# Reading the binding surface of ribosomal protein bL9

A valine lay near the middle of the site, next to a glycine, on a helix otherwise rich in charged and polar side chains. The target was large ribosomal subunit protein bL9 from Candidatus Kaiserbacteria, and the binder was a helical miniprotein of 74 residues. All structures and outcomes here were computed, and none was confirmed by experiment.

Target sequence: MKVILLKDVARIGRKHEVVDVPDGYGLNQLIPKGWAKPATKDNLKQIEQIQAEKGVKQNVATERFFAAKKALSESVLVLKNQKNDKGHLFAAVKPEEVVVAAKEQGIVVEKEMIKIATPIKTTGEHEVELVQGENHATFKINIE

Starting binder: QSEEEREFIRLQREFLEELRRRGVSEGLRYFLLNYMVKRYRIYKGEDPEDFYRRFRRLVERLIRLDRRLRREAQ

Binder helices 2 and 3 lay against the target helix that carries this valine, V56. Each candidate was made from the best design so far, called the template, and compared with it. Changed residues belong to the binder, and their contact partners to the target.

## 1. S25Y/D66K

Loop residue S25 had no steady partner, and D66 in helix 3 grazed target V56 and V60. Predicted affinity decreased sharply. No reliable complex emerged, leaving the cause unresolved.

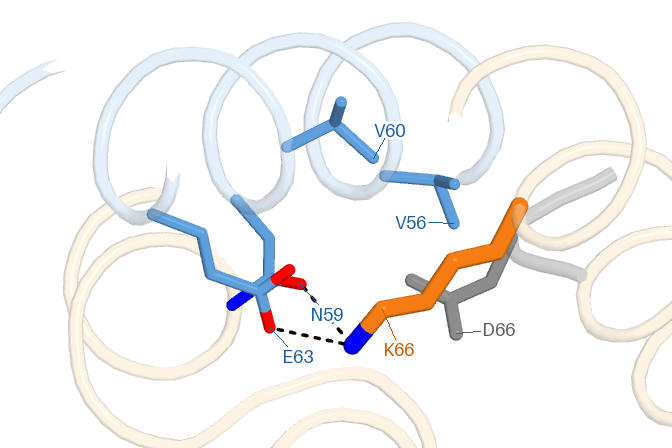
D66K near target V56, V60 and E63, with the old side chain gray, the new one orange and target residues blue. Each close-up shows one of several predicted models, with close polar atoms joined by dashes; some don't hold up in repeat predictions, and the text doesn't count them.

## 2. D66L/L69M/R70Q

In helix 3, D66 brushed target V56 and V60, L69 rested on K57 and V60, and R70 formed a salt bridge with E63. Predicted binding was essentially unchanged, so the template stayed. M69 reproduced the leucine's contacts, as suits another flexible hydrophobic residue. The salt bridge vanished, perhaps offset by a new hydrogen bond from binder S25 to target E63.

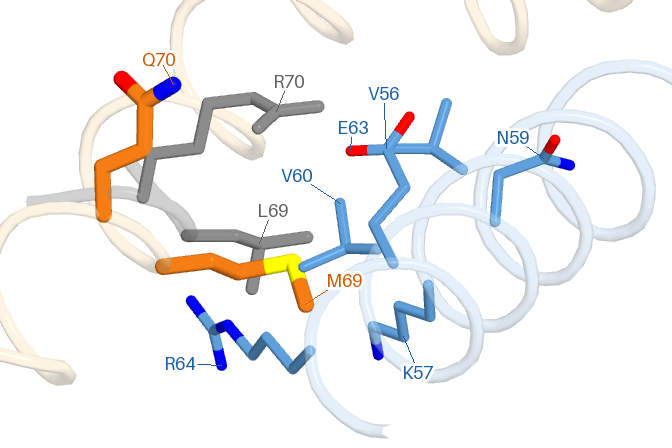
L69M/R70Q near target K57, V60, E63 and R64.

## 3. G27T/L65F/D66E

G27 in helix 2 skimmed target N59 and E63, L65 lay against E53 and V56, and D66 grazed both valines. This candidate was a poorer predicted binder. T27 met target N59, F65 also reached K57, and E66 touched V56. However, binder Y35 and R39 lost their contacts around target E48, suggesting that the added bulk shifted helix 2.

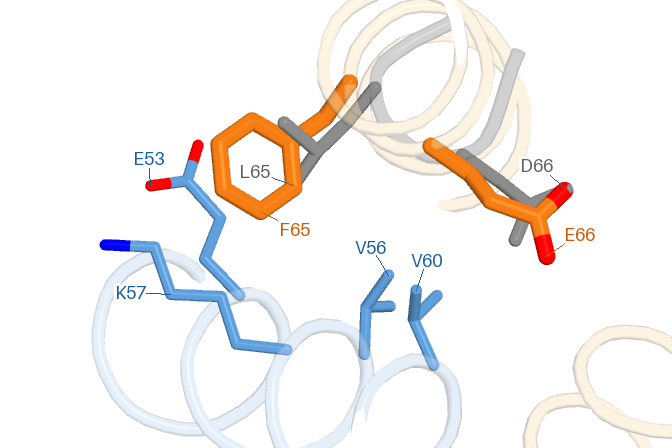
L65F/D66E near target E53, V56 and K57.

## 4. F31H/D66H

F31 in helix 2 covered target G55 and V56, while D66 made only glancing contact with V56 and V60. The pair was predicted to improve binding and became the template. H31 kept the phenylalanine's contacts and hydrogen-bonded to the backbone of target A52. H66 lay against both valines and hydrogen-bonded to E63. A polar ring plausibly suits these hydrophobic spots with polar edges, though neither change was tried alone.

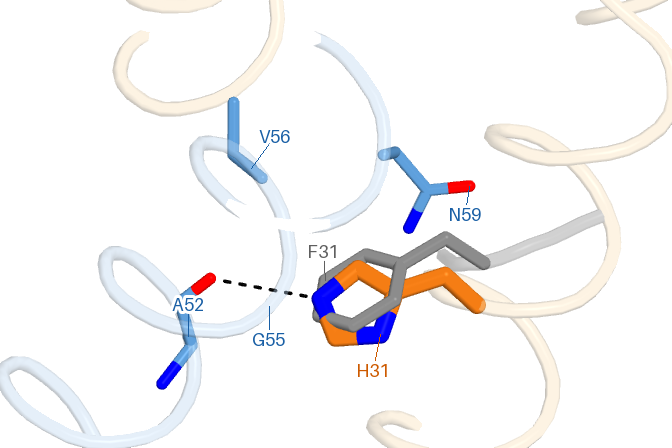
F31H near target A52, G55 and V56.

## 5. R39N/R61M/R70Y

All three arginines now made only light contact: R39 with target K45 and E48, R61 with Q49, and R70 with V60 and E63. The prediction came out about level, and the template was retained. N39 had no steady partner, M61 still grazed Q49, and Y70 met target R64. These arginines apparently contributed little here.

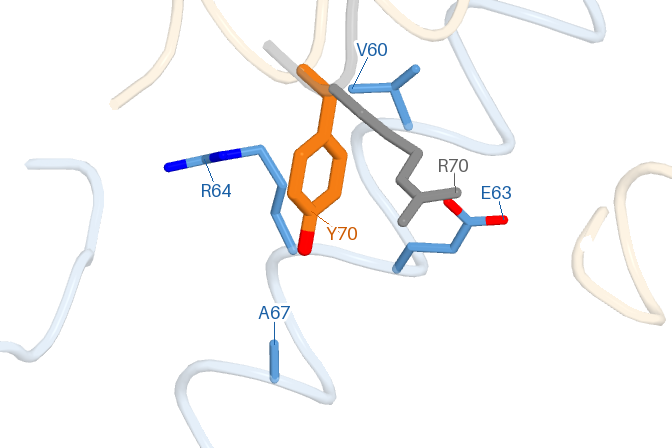
R70Y near target V60, E63 and R64.

## 6. G27H/L65Y/H66Y

G27 brushed target N59, L65 touched E53 and V56, and H66 spanned V56, V60 and E63. The result was expected to be a weaker binder. H27 added little, Y66 preserved the histidine's contacts, and Y65 traded target E53 for K57. The rings may have fitted less well, but the contacts gave no clear explanation.

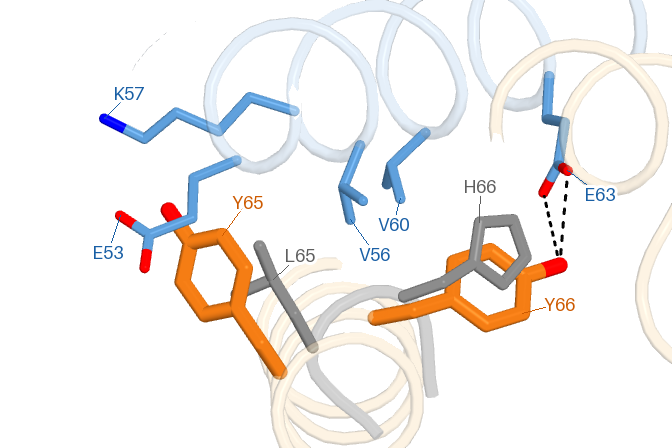
L65Y/H66Y near target E53, V56, K57 and E63.

## 7. I42Q/L62Q/L65I

I42 in helix 2 contacted target L44 and E48. In helix 3, L62 and L65 shared E53 and V56, with L62 also covering A52. The candidate came out far behind in the prediction, without a dependable binding arrangement. Replacing two hydrophobic contacts with glutamine was a plausible cause, as was the different branching of isoleucine.

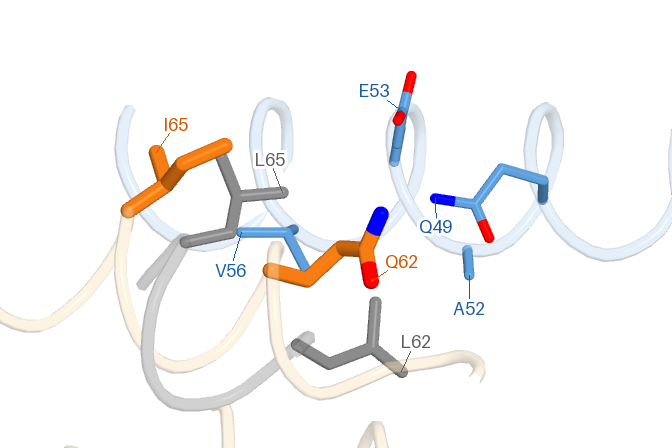
L62Q/L65I near target A52, E53 and V56.

## 8. Y35F/R61Y/L62A

Y35 in helix 2 lay on target E48 and A52, R61 skimmed Q49, and L62 covered A52, E53 and V56. Predicted affinity decreased. F35 moved from A52 toward Q51, and Y61 gained a hydrogen bond to E53. A62 hardly reached V56, and binder H31 lost its bond to target A52. Alanine was probably too short to fill the leucine's place.

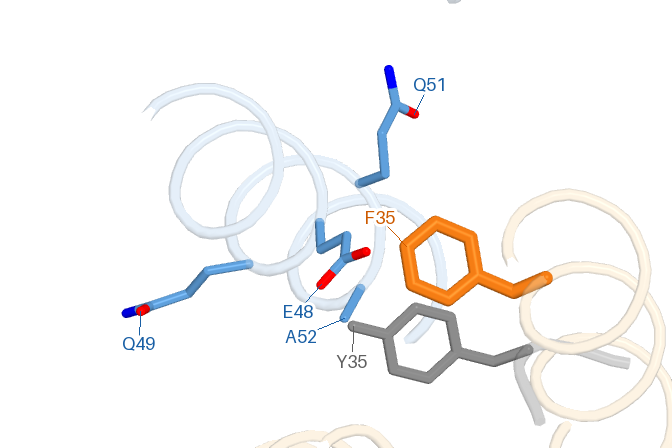
Y35F near target E48, Q51 and A52.

## 9. L62A/R70M

L62 sat over target A52, E53 and V56, while R70 brushed V60 and E63. These changes were predicted to impair binding. M70 settled against V60 and E63, but A62 again made little contact, and binder H31 again lost its bond to target A52. The repetition suggested that L62 helped seat the neighboring helix.

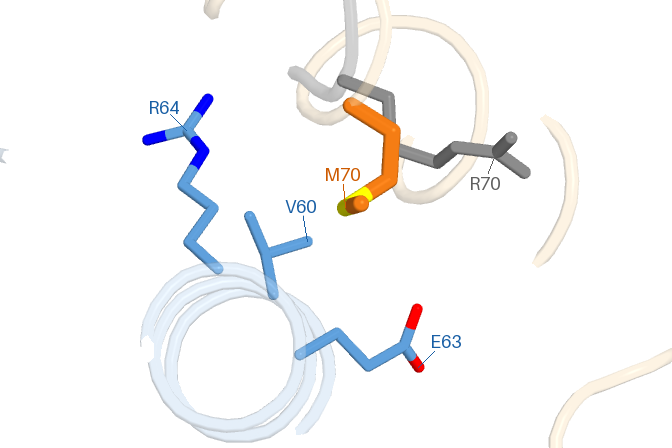
R70M near target V60, E63 and R64.

## 10. Y35F/L62M/L69Q

Y35 and L62 both touched target A52, with Y35 extending to E48 and L62 to E53 and V56. L69 lay against K57 and V60. This was a much poorer predicted binder, and its placement was uncertain. Polar glutamine may have been ill suited to V60, but any of the changes could have contributed.

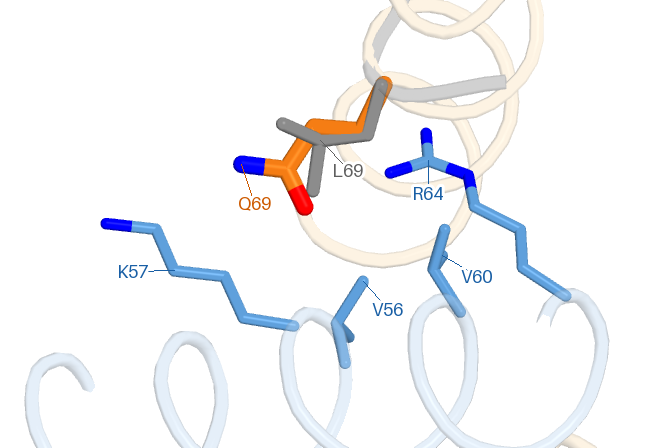
L69Q near target K57, V60 and R64.

## 11. L65G/A73L

L65 contacted target E53 and V56, and A73, at the end of helix 3, touched R64. Predicted affinity fell steeply, and no trustworthy complex formed. Glycine removes the side chain and tends to destabilize helices, making L65G a likely contributor, although crowding by L73 could not be excluded.

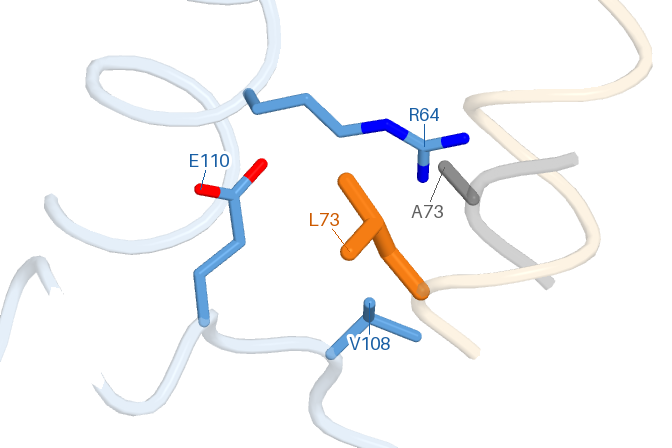
A73L near target R64 and V108.

## 12. S25A/I42Q

S25 hydrogen-bonded to target E63, and I42 rested against L44 and E48. The pair came out behind in the prediction. A25 lacked the hydroxyl for that bond, and Q42 found no steady partner. The interface thus lost a contact at each end, and either loss may have mattered.

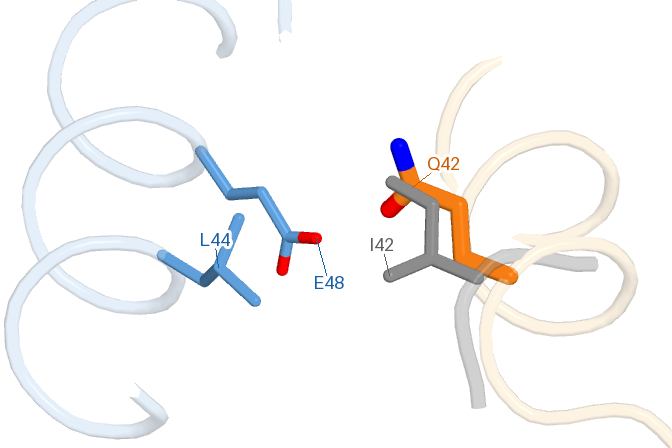
I42Q near target L44 and E48.

## 13. H31S/R61S/L69I

H31 covered target G55 and V56 and bonded to the A52 backbone. R61 grazed Q49, and L69 contacted K57 and V60. A far weaker binder was expected, with no convincing placement on the target. Serine could not supply the ring's surface, and isoleucine may have fitted differently from leucine, but these remained conjectures.

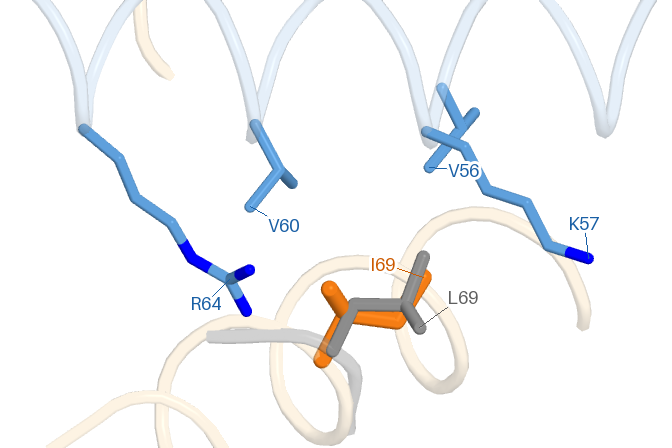
L69I near target K57, V60 and R64.

## 14. Y43S/R61Y/R70M

Each old residue made only slight contact: Y43 in helix 2 with target K45, R61 with Q49, and R70 with V60 and E63. Predicted affinity increased, and this candidate became the template. S43 remained marginal, whereas Y61 lay against target E53 and hydrogen-bonded to it. M70 stretched across V60, E63 and R64, probably using the valine and the nonpolar stems of the charged residues.

No single change could be credited. Still, R61Y and R70M had each accompanied L62A before, which strengthened the case that the alanine caused those setbacks.

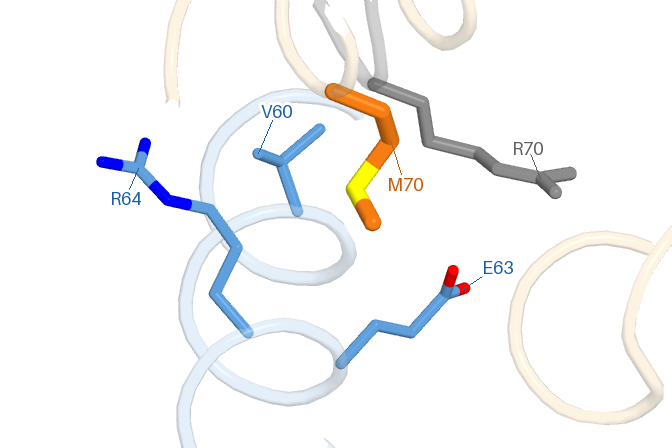
R70M near target V60, E63 and R64.

## 15. K38E/Q74R

K38 in helix 2 lay against target E48, and the terminal Q74 brushed V108. The changes were predicted to impair binding severely. R74 stayed peripheral, E38 made no steady contact, and binder H31 lost its hold on target A52. Repulsion between the new glutamate and target E48 may have displaced helix 2, even though binder R39 gained a salt bridge with E48.

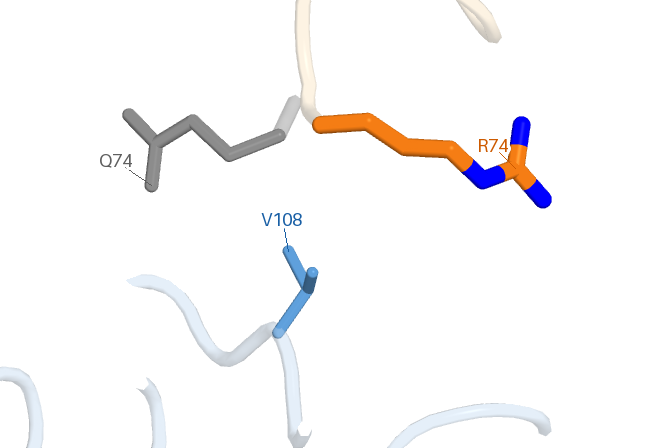
Q74R near target V108.

## 16. R39M/S43Q

R39 leaned on target K45 and hydrogen-bonded to its backbone, while S43 just reached the same lysine. Predicted binding held about steady, and the template stood. Both new side chains contacted K45, without the hydrogen bond. This edge of the interface appeared tolerant.

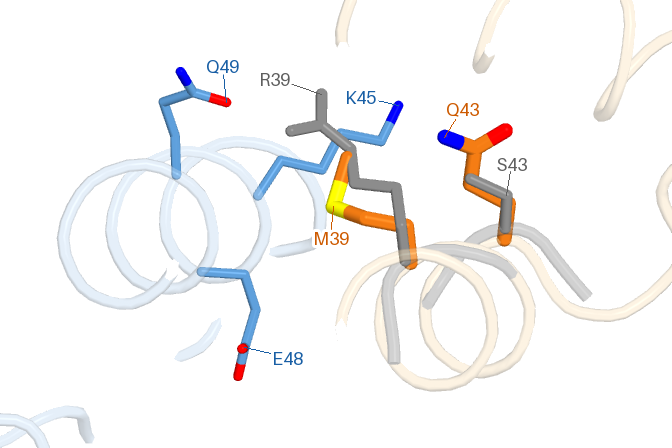
R39M/S43Q near target K45 and E48.

## 17. L28I/L62F/L65I

L28 in helix 2 made a backbone hydrogen bond with target N59. L62 and L65 shared E53 and V56, and L62 also touched A52. The candidate finished far behind in the prediction. I28 still touched N59, but F62 lost V56 and I65 had no steady partner. Binder H66 also lost target V56 and E63. Reshaping the leucines probably disrupted the fit around that valine.

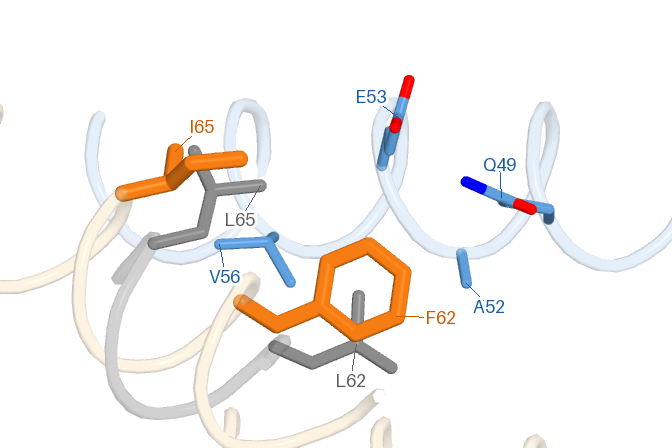
L62F/L65I near target A52, E53 and V56.

## The resulting design

Candidate 14 was the best overall, carrying F31H/Y43S/R61Y/D66H/R70M. It was a far better predicted binder than the start, with a confidently modelled interface.

Final binder: QSEEEREFIRLQREFLEELRRRGVSEGLRYHLLNYMVKRYRISKGEDPEDFYRRFRRLVEYLIRLHRRLMREAQ

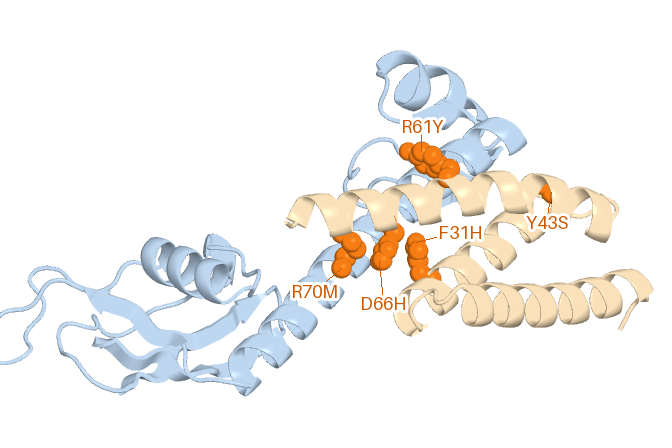
The whole final complex, with the target pale blue, the binder pale orange and side chains that differ from the start as orange spheres.

## What this target wants

The predictions favored hydrophobic cover over target A52, V56 and V60, supplied by binder L62, L65 and L69. Every candidate that replaced L62 or L65 fell behind, though always alongside other changes. Position 69 tolerated methionine, whereas glutamine and isoleucine appeared only in much poorer predicted binders.

Around that core, the favored rings also formed hydrogen bonds: binder H31 to the target A52 backbone, Y35 to Q49, Y61 to E53 and H66 to E63. At the ends, the predictions favored hydrophobic I42 against target L44, flexible M70 beside V60 and R64, and S25 bonding to E63. Binder positions 39 and 43 allowed more variety.

The predictions argued against shrinking or enlarging the central leucines, putting glutamine at binder position 42, and placing an acidic side chain at position 38, opposite target E48.